Scientist: A leucine wedged between a cysteine and an aspartate marks the central loop of this site on a RING-type E3 ubiquitin transferase from flowering plants.

The target is: MVHRQAERDYIALMQEGKDLVIYALINHTAVRKLLKKYDKVCFNQGQAFRLQAQNLQIEILQSPWLRELMALHINLRETKIKLETEGPASLDGFSLTFDDNDKPSLSYELFDSLKLDTDLTCPICLDTVFDPVSLTCGHILCYMCACSAASVTIIDGLKAAEHNKRCPLCRKAGVYEGAVHLEELNNLLSRSCPEYWEQRLQSERVERVRQAKEHWELQCRAFLGV

The starting nanobody is: EVQLLESGGGLVQPGGSLRLSCAASGFIISFLYMSWVRQAPGKGPEWVSGIRGWSGKTYYADSVKGRFTISRDNSKNTLYLQMNSLRAEDTAVYYCARGMGEDGDDPFYYRGQGTLVTVSS

Computed backbone of the complex, before any changes:
Amino acid sequence: MVHRQAERDYIALMQEGKDLVIYALINHTAVRKLLKKYDKVCFNQGQAFRLQAQNLQIEILQSPWLRELMALHINLRETKIKLETEGPASLDGFSLTFDDNDKPSLSYELFDSLKLDTDLTCPICLDTVFDPVSLTCGHILCYMCACSAASVTIIDGLKAAEHNKRCPLCRKAGVYEGAVHLEELNNLLSRSCPEYWEQRLQSERVERVRQAKEHWELQCRAFLGV
Amino acid sequence: EVQLLESGGGLVQPGGSLRLSCAASGFIISFLYMSWVRQAPGKGPEWVSGIRGWSGKTYYADSVKGRFTISRDNSKNTLYLQMNSLRAEDTAVYYCARGMGEDGDDPFYYRGQGTLVTVSS
């Protein structure tokens, strides 16, 4: 009884999130279609606005919130919980795919021409992102790799990052302190790459011990003045 | 602070072998993408080989595939490049690199000073 009610509340929250994602994409698509009609009448005067709308679509897809909703949808589908959608587009279009080099991407196909892909490879290690975080610029890194790029230990965490630390992809500064963990994406990838995940967990435990040892040794030296 | 120190270069005859080493200090290489890049006289940099941080999967340029092997020893914080069946075309300064480095000023990218490999009879 209680277990089934919690499941239905979770499904309802997922449907609300899907509706928000679809709403954002439909509005963007409608604007692009309107600008295409405008160009037919006005000889490319809408081209600048269509380019601007396309860039907005890219910014929406780089949002950590939308990526988490996409991952959550896939996670629910794989637990055999069916969601009935009454929207104009199928939410079954969300997928996690791997290319010939085992590079993962999160993709969506809406209508006949809207295709969206997000690379899930960490630029620091070039492996599939593990314990992924989204920097405030929208780029995704492994949590440990983000700590390394921000020159902080995992003990101090990303909240201790200095404002002058830059994203390795877009070079924007101050992106680490406000980084967001992508828990649903983490769950999705852990199921999709179980052998990699097990290996990575063990390797991270070893590295956490090494960093903790160095952290405490530095604290001891600073306290003793050496 | 951050250093990459390459060694193991030298003069070798065609068909010979060399093993390059790259000792890292100031950071841990065990979970980072690491690579070897070479630069022949009068030419631009050429990516040779790379190793992924956690999976350890390795990649090679077509010109060296089957002859070169990248590896690392995390306990020594050292990257290696085993070069077999060397050819005159392999003559270059070889650099150990951290990060991708493809688009200019990547603040995470770092390259060592290099070690010269000369393949000549």

Numbering is sequential along each chain, without an antibody scheme.

Colleague: Every structure and shift in binding here is a computed prediction, not a measurement.

Scientist: What does R52E do in CDR2?

Colleague: Binder Arg52 hydrogen-bonds to the backbones of target Asn101 and Leu126 and lies against Leu126 and Asp127. The modelled interface deteriorates sharply. No reliable pose emerges, perhaps because target Asp102 and Asp127 repel the glutamate.

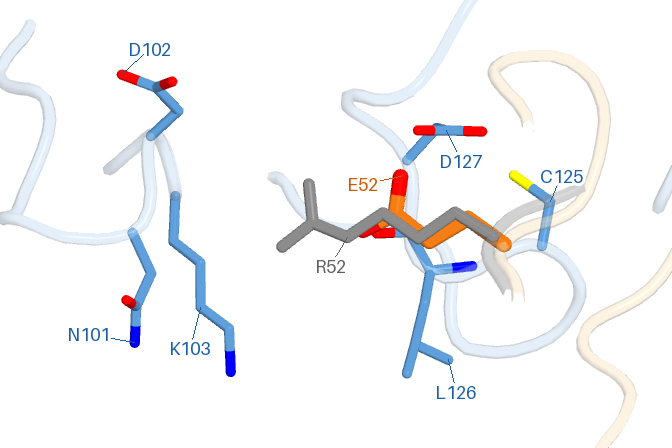
R52E laid onto the earlier pose, with the old side chain gray, the new orange, and target residues including Asn101, Leu126 and Asp127 blue. Dashes in these pictures mark polar contacts in a single prediction; the description keeps to bonds found in a majority of the models.

Scientist: And F31I, in CDR1?

Colleague: Binder Phe31 rests against target Ser148 and Glu207. Again the modelled interface deteriorates badly. The nanobody cannot be placed with confidence; a branched aliphatic group may suit this polar patch poorly.

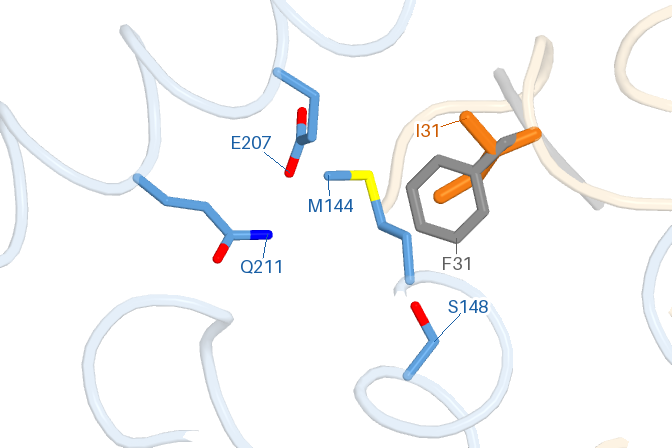
F31I beside target Ser148 and Glu207.

Scientist: What about F31H?

Colleague: Replacing the same ring against target Ser148 and Glu207, it greatly improves the modelled interface and becomes the incumbent. His31 keeps only the Glu207 contact, while binder Leu32 gains target Ile124 and binder Ser55 gains target Tyr196. Some packing elsewhere lapses, but a smaller, polar ring may let the loops settle better.

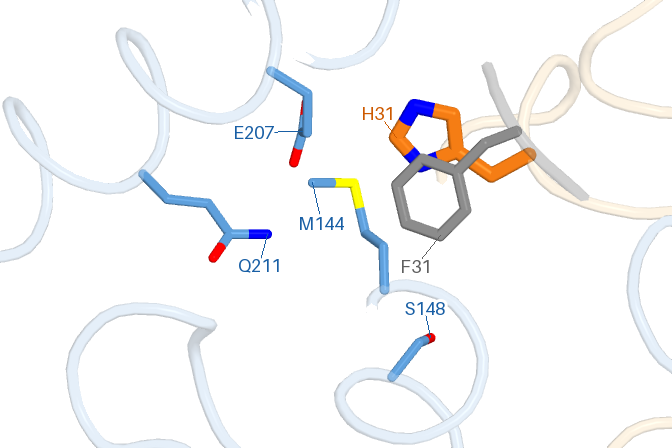
F31H beside target Ser148 and Glu207.

Scientist: How does L32Y fare?

Colleague: Binder Leu32 touches target Ile124. With tyrosine the modelled interface improves markedly, so the change is carried forward. The partner is still Ile124, whose hydrophobic side chain a broad ring may cover more fully.

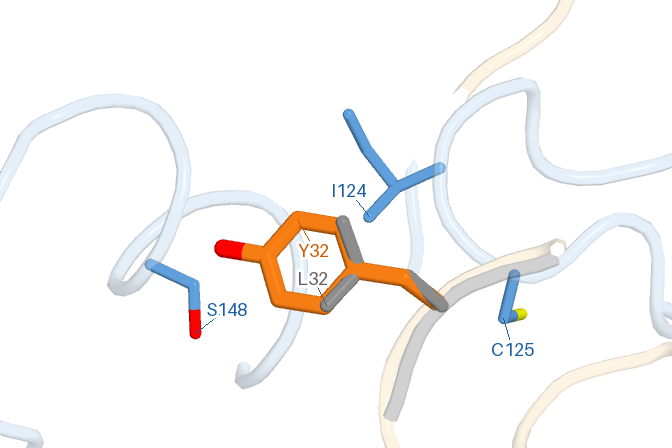
L32Y near target Ile124 and Cys125.

Scientist: And Y32A?

Colleague: That takes the ring off target Ile124, and the modelled interface deteriorates. Ala32 only grazes target Ile124 and Cys125, and binder Phe108 loses target Ala149 and Pro168. Bulk seems useful here, and Tyr32 stays.

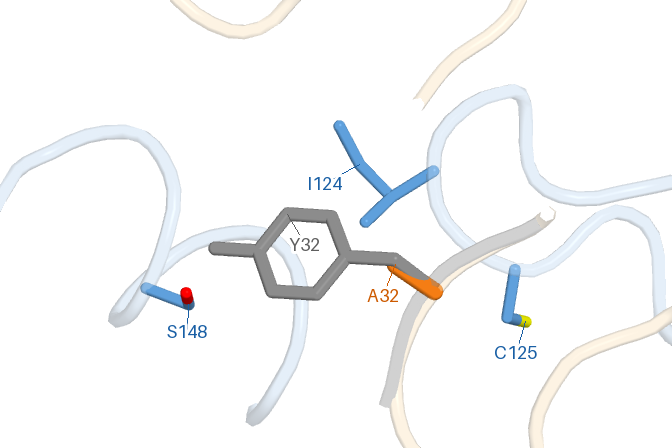
Y32A near target Ile124 and Cys125.

Scientist: What happens with H31R?

Colleague: Binder His31 leans on target Glu207. The modelled interface deteriorates with arginine, even though it keeps that contact and adds a salt bridge. A compact ring may fit better than a long, flexible chain.

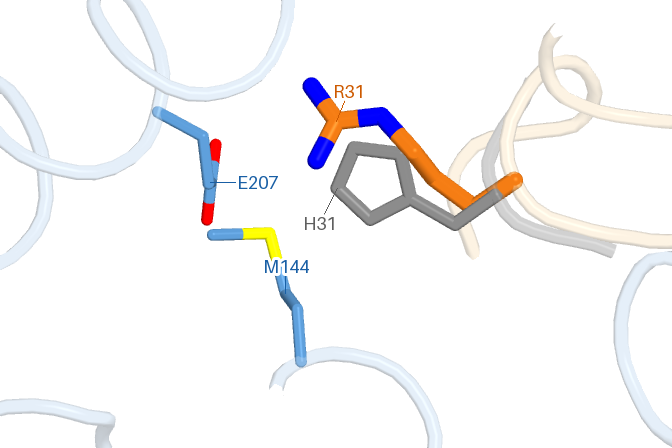
H31R with target Met144 and Glu207.

Scientist: Back in CDR2, what of S55G?

Colleague: Binder Ser55 hydrogen-bonds to target Asp127 through both backbone and side chain, and touches Tyr196. The modelled interface deteriorates steeply. Gly55 holds no lasting contact, and binder Trp54 loses backbone bonds to target Asp127 and Gln199. Despite gains elsewhere, the turn probably misses serine's anchoring.

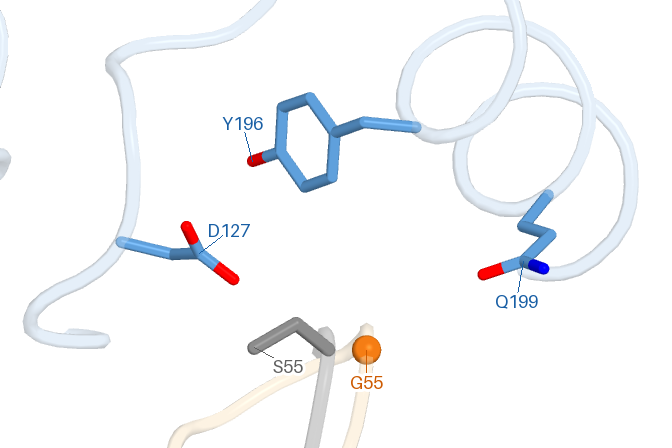
S55G near target Asp127, Tyr196 and Gln199.

Scientist: And R52Y?

Colleague: Binder Arg52 still bonds to the target backbone at Asn101 and Leu126. Here the modelled interface deteriorates severely. Tyr52 merely rests on Leu126, and binder Lys57 loses its salt bridge to target Asp102. The rigid ring may crowd this corner.

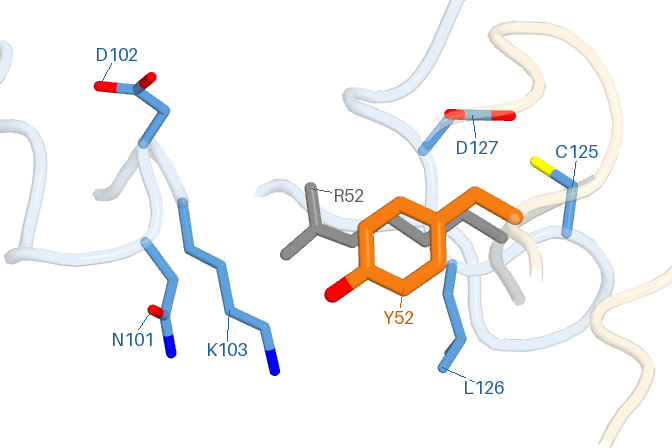
R52Y among target Asn101, Asp102 and Leu126.

Scientist: Suppose R52A comes with P107E in CDR3?

Colleague: Binder Arg52 has those same backbone bonds, and Pro107 touches target Arg171. The modelled interface improves, making this design the incumbent. Ala52 contacts target Leu126, and Glu107 forms a salt bridge with target Arg166. Binder Lys57 now bonds to target Asn101's backbone, and binder Tyr59 meets target Lys103. Alanine may make room for these neighbours, but neither change can be credited alone.

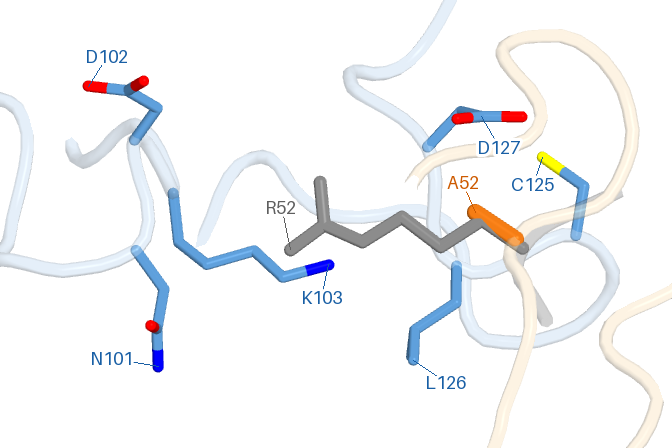
R52A among target Asn101, Lys103 and Leu126.

Scientist: What does I28Y do in CDR1?

Colleague: Binder Ile28 lies against target Arg210. The modelled interface is essentially unchanged, so isoleucine stays. Tyrosine meets the same arginine, suggesting some freedom of shape here.

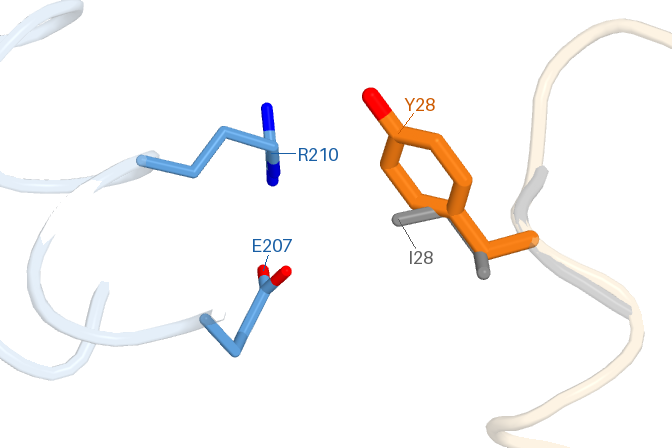
I28Y near target Glu207 and Arg210.

Scientist: How about S55Y with F108W?

Colleague: Binder Ser55 holds target Asp127, while binder Phe108 covers target Arg166, Cys167, Pro168 and Arg171. The modelled interface deteriorates heavily. Trp108 keeps those partners and adds target Ile124; Tyr55 touches target Tyr196 and Gln199 but bonds to Asp127 only through its backbone. Losing serine's side-chain bond is a plausible cause, though tryptophan may contribute.

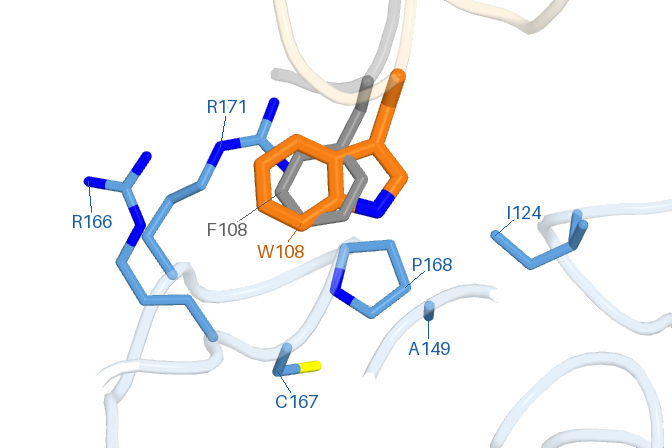
F108W with target Ile124, Arg166, Pro168 and Arg171.

Scientist: And G53R with D105A?

Colleague: Binder Gly53 bonds backbone to backbone with target Cys125, and binder Asp105 forms a salt bridge with target Arg171. Under this pair, the modelled interface deteriorates greatly. Arg53 keeps its bond, but Ala105 loses the bridge and the pose shifts, costing CDR1 contacts with target Ile124 and Glu207. Arginine's bulk may force the shift, though the two effects cannot be separated.

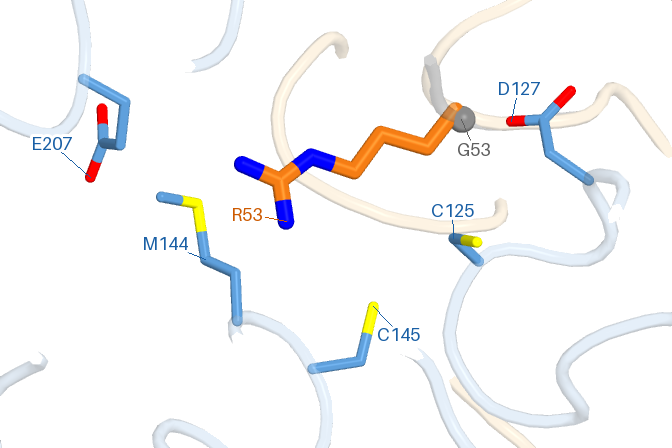
G53R near target Cys125, Asp127 and Met144.

Scientist: What comes of E107D?

Colleague: Binder Glu107 pairs with target Arg166. The modelled interface holds about level, and the incumbent stands. The shorter aspartate only brushes Arg166, so that salt bridge may be worth little.

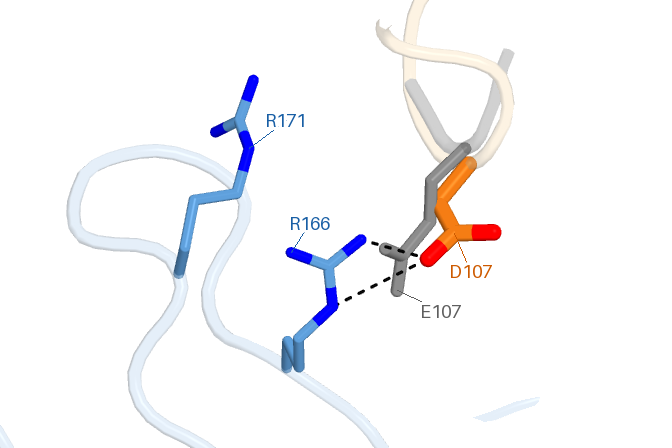
E107D beside target Arg166 and Arg171.

Scientist: And S55K?

Colleague: It replaces the serine that grips target Asp127 and touches Tyr196, and the modelled interface deteriorates sharply. Lys55 gains a salt bridge to target Asp102 but lacks the side-chain hydrogen bond to Asp127. Charge apparently cannot substitute for a small, well-placed hydroxyl.

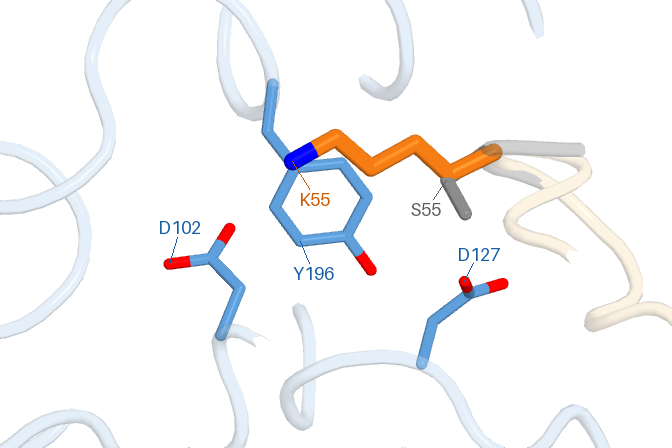
S55K with target Asp102, Asp127 and Tyr196.

Scientist: What about S55A together with K57E?

Colleague: Binder Ser55 bonds to target Asp127, and binder Lys57 to target Asn101 and Asp102. The modelled interface deteriorates drastically, leaving no dependable pose. Removing the hydroxyl and setting an acid beside Asp102 could each be responsible.

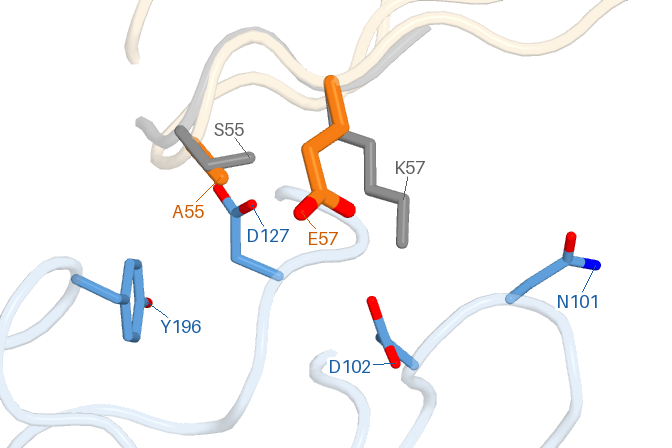
K57E and S55A laid onto the earlier pose, near target Asp102 and Asp127.

Scientist: How do W54V and Y59D fare together?

Colleague: Binder Trp54 nestles among target Cys125, Met144, Arg200, Ser203 and Glu204; binder Tyr59 rests on target Asn101 and Lys103. By a wide margin, the modelled interface deteriorates. Val54 touches target Gln199, Arg200 and Ser203 but misses Cys125, Met144 and Glu204, while Asp59 finds no stable partner. Lost aromatic packing probably matters, at either position or both.

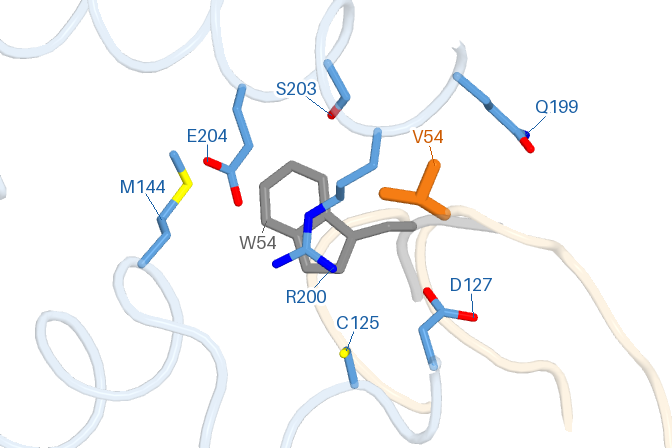
W54V among target Cys125, Met144, Arg200 and Ser203.

Scientist: And E107T?

Colleague: Binder Glu107 bridges to target Arg166, and with threonine the modelled interface stays much the same. Thr107 makes no persistent contact, again suggesting that the bridge is dispensable. The incumbent keeps glutamate.

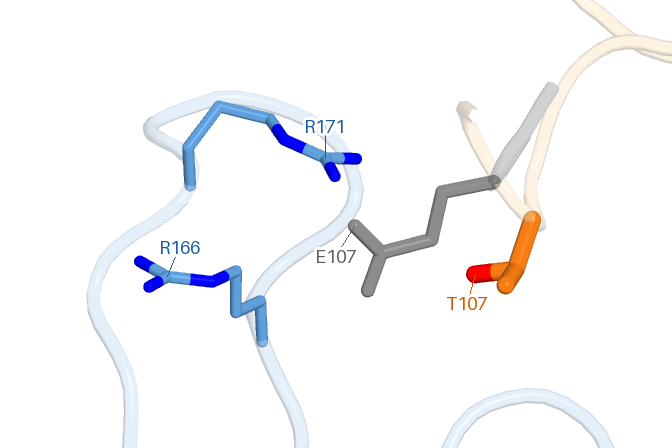
E107T beside target Arg166 and Arg171.

Scientist: Which design comes out best overall?

Colleague: The one carrying F31H, L32Y, R52A and P107E. Its modelled interface improves greatly on the start and is predicted with confidence.

Its sequence is: EVQLLESGGGLVQPGGSLRLSCAASGFIISHYYMSWVRQAPGKGPEWVSGIAGWSGKTYYADSVKGRFTISRDNSKNTLYLQMNSLRAEDTAVYYCARGMGEDGDDEFYYRGQGTLVTVSS

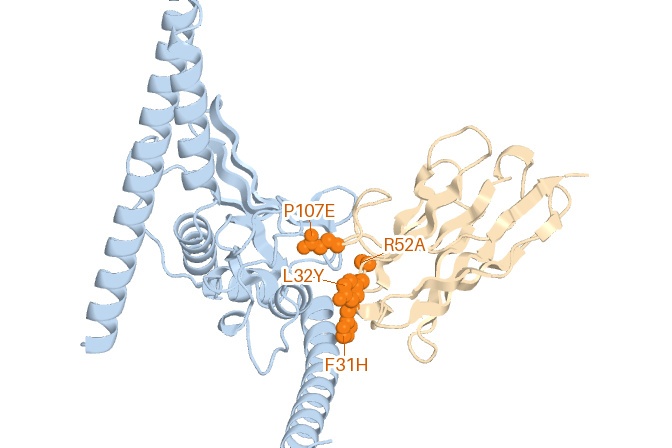
The final complex, with the target pale blue, the binder pale orange and side chains that differ from the start as orange spheres.

Scientist: So what does this target want from a binder?

Colleague: The predictions favor a close hold on the target loop from Ile124 to Asp127, with backbone bonds from binder Tyr33 and Gly53 and a small hydroxyl at binder position 55 for Asp127. Around that core, they favor a compact polar ring at 31 facing target Glu207, an aromatic at 32 over Ile124, and alanine at 52, at least alongside P107E. The best design also retains the binder's broad Trp54, Tyr59 and Phe108, with Lys57 opposite target Asp102 and Asp105 opposite target Arg171, although these five are altered only in pairs.

Binder positions 28 and 107 look tolerant. The predictions argue against replacing Ser55, against isoleucine or arginine at 31, against glutamate or tyrosine at 52 and, less certainly, against bulk at 53 or acids at 57 and 59. Close fit appears to count for more here than an extra salt bridge.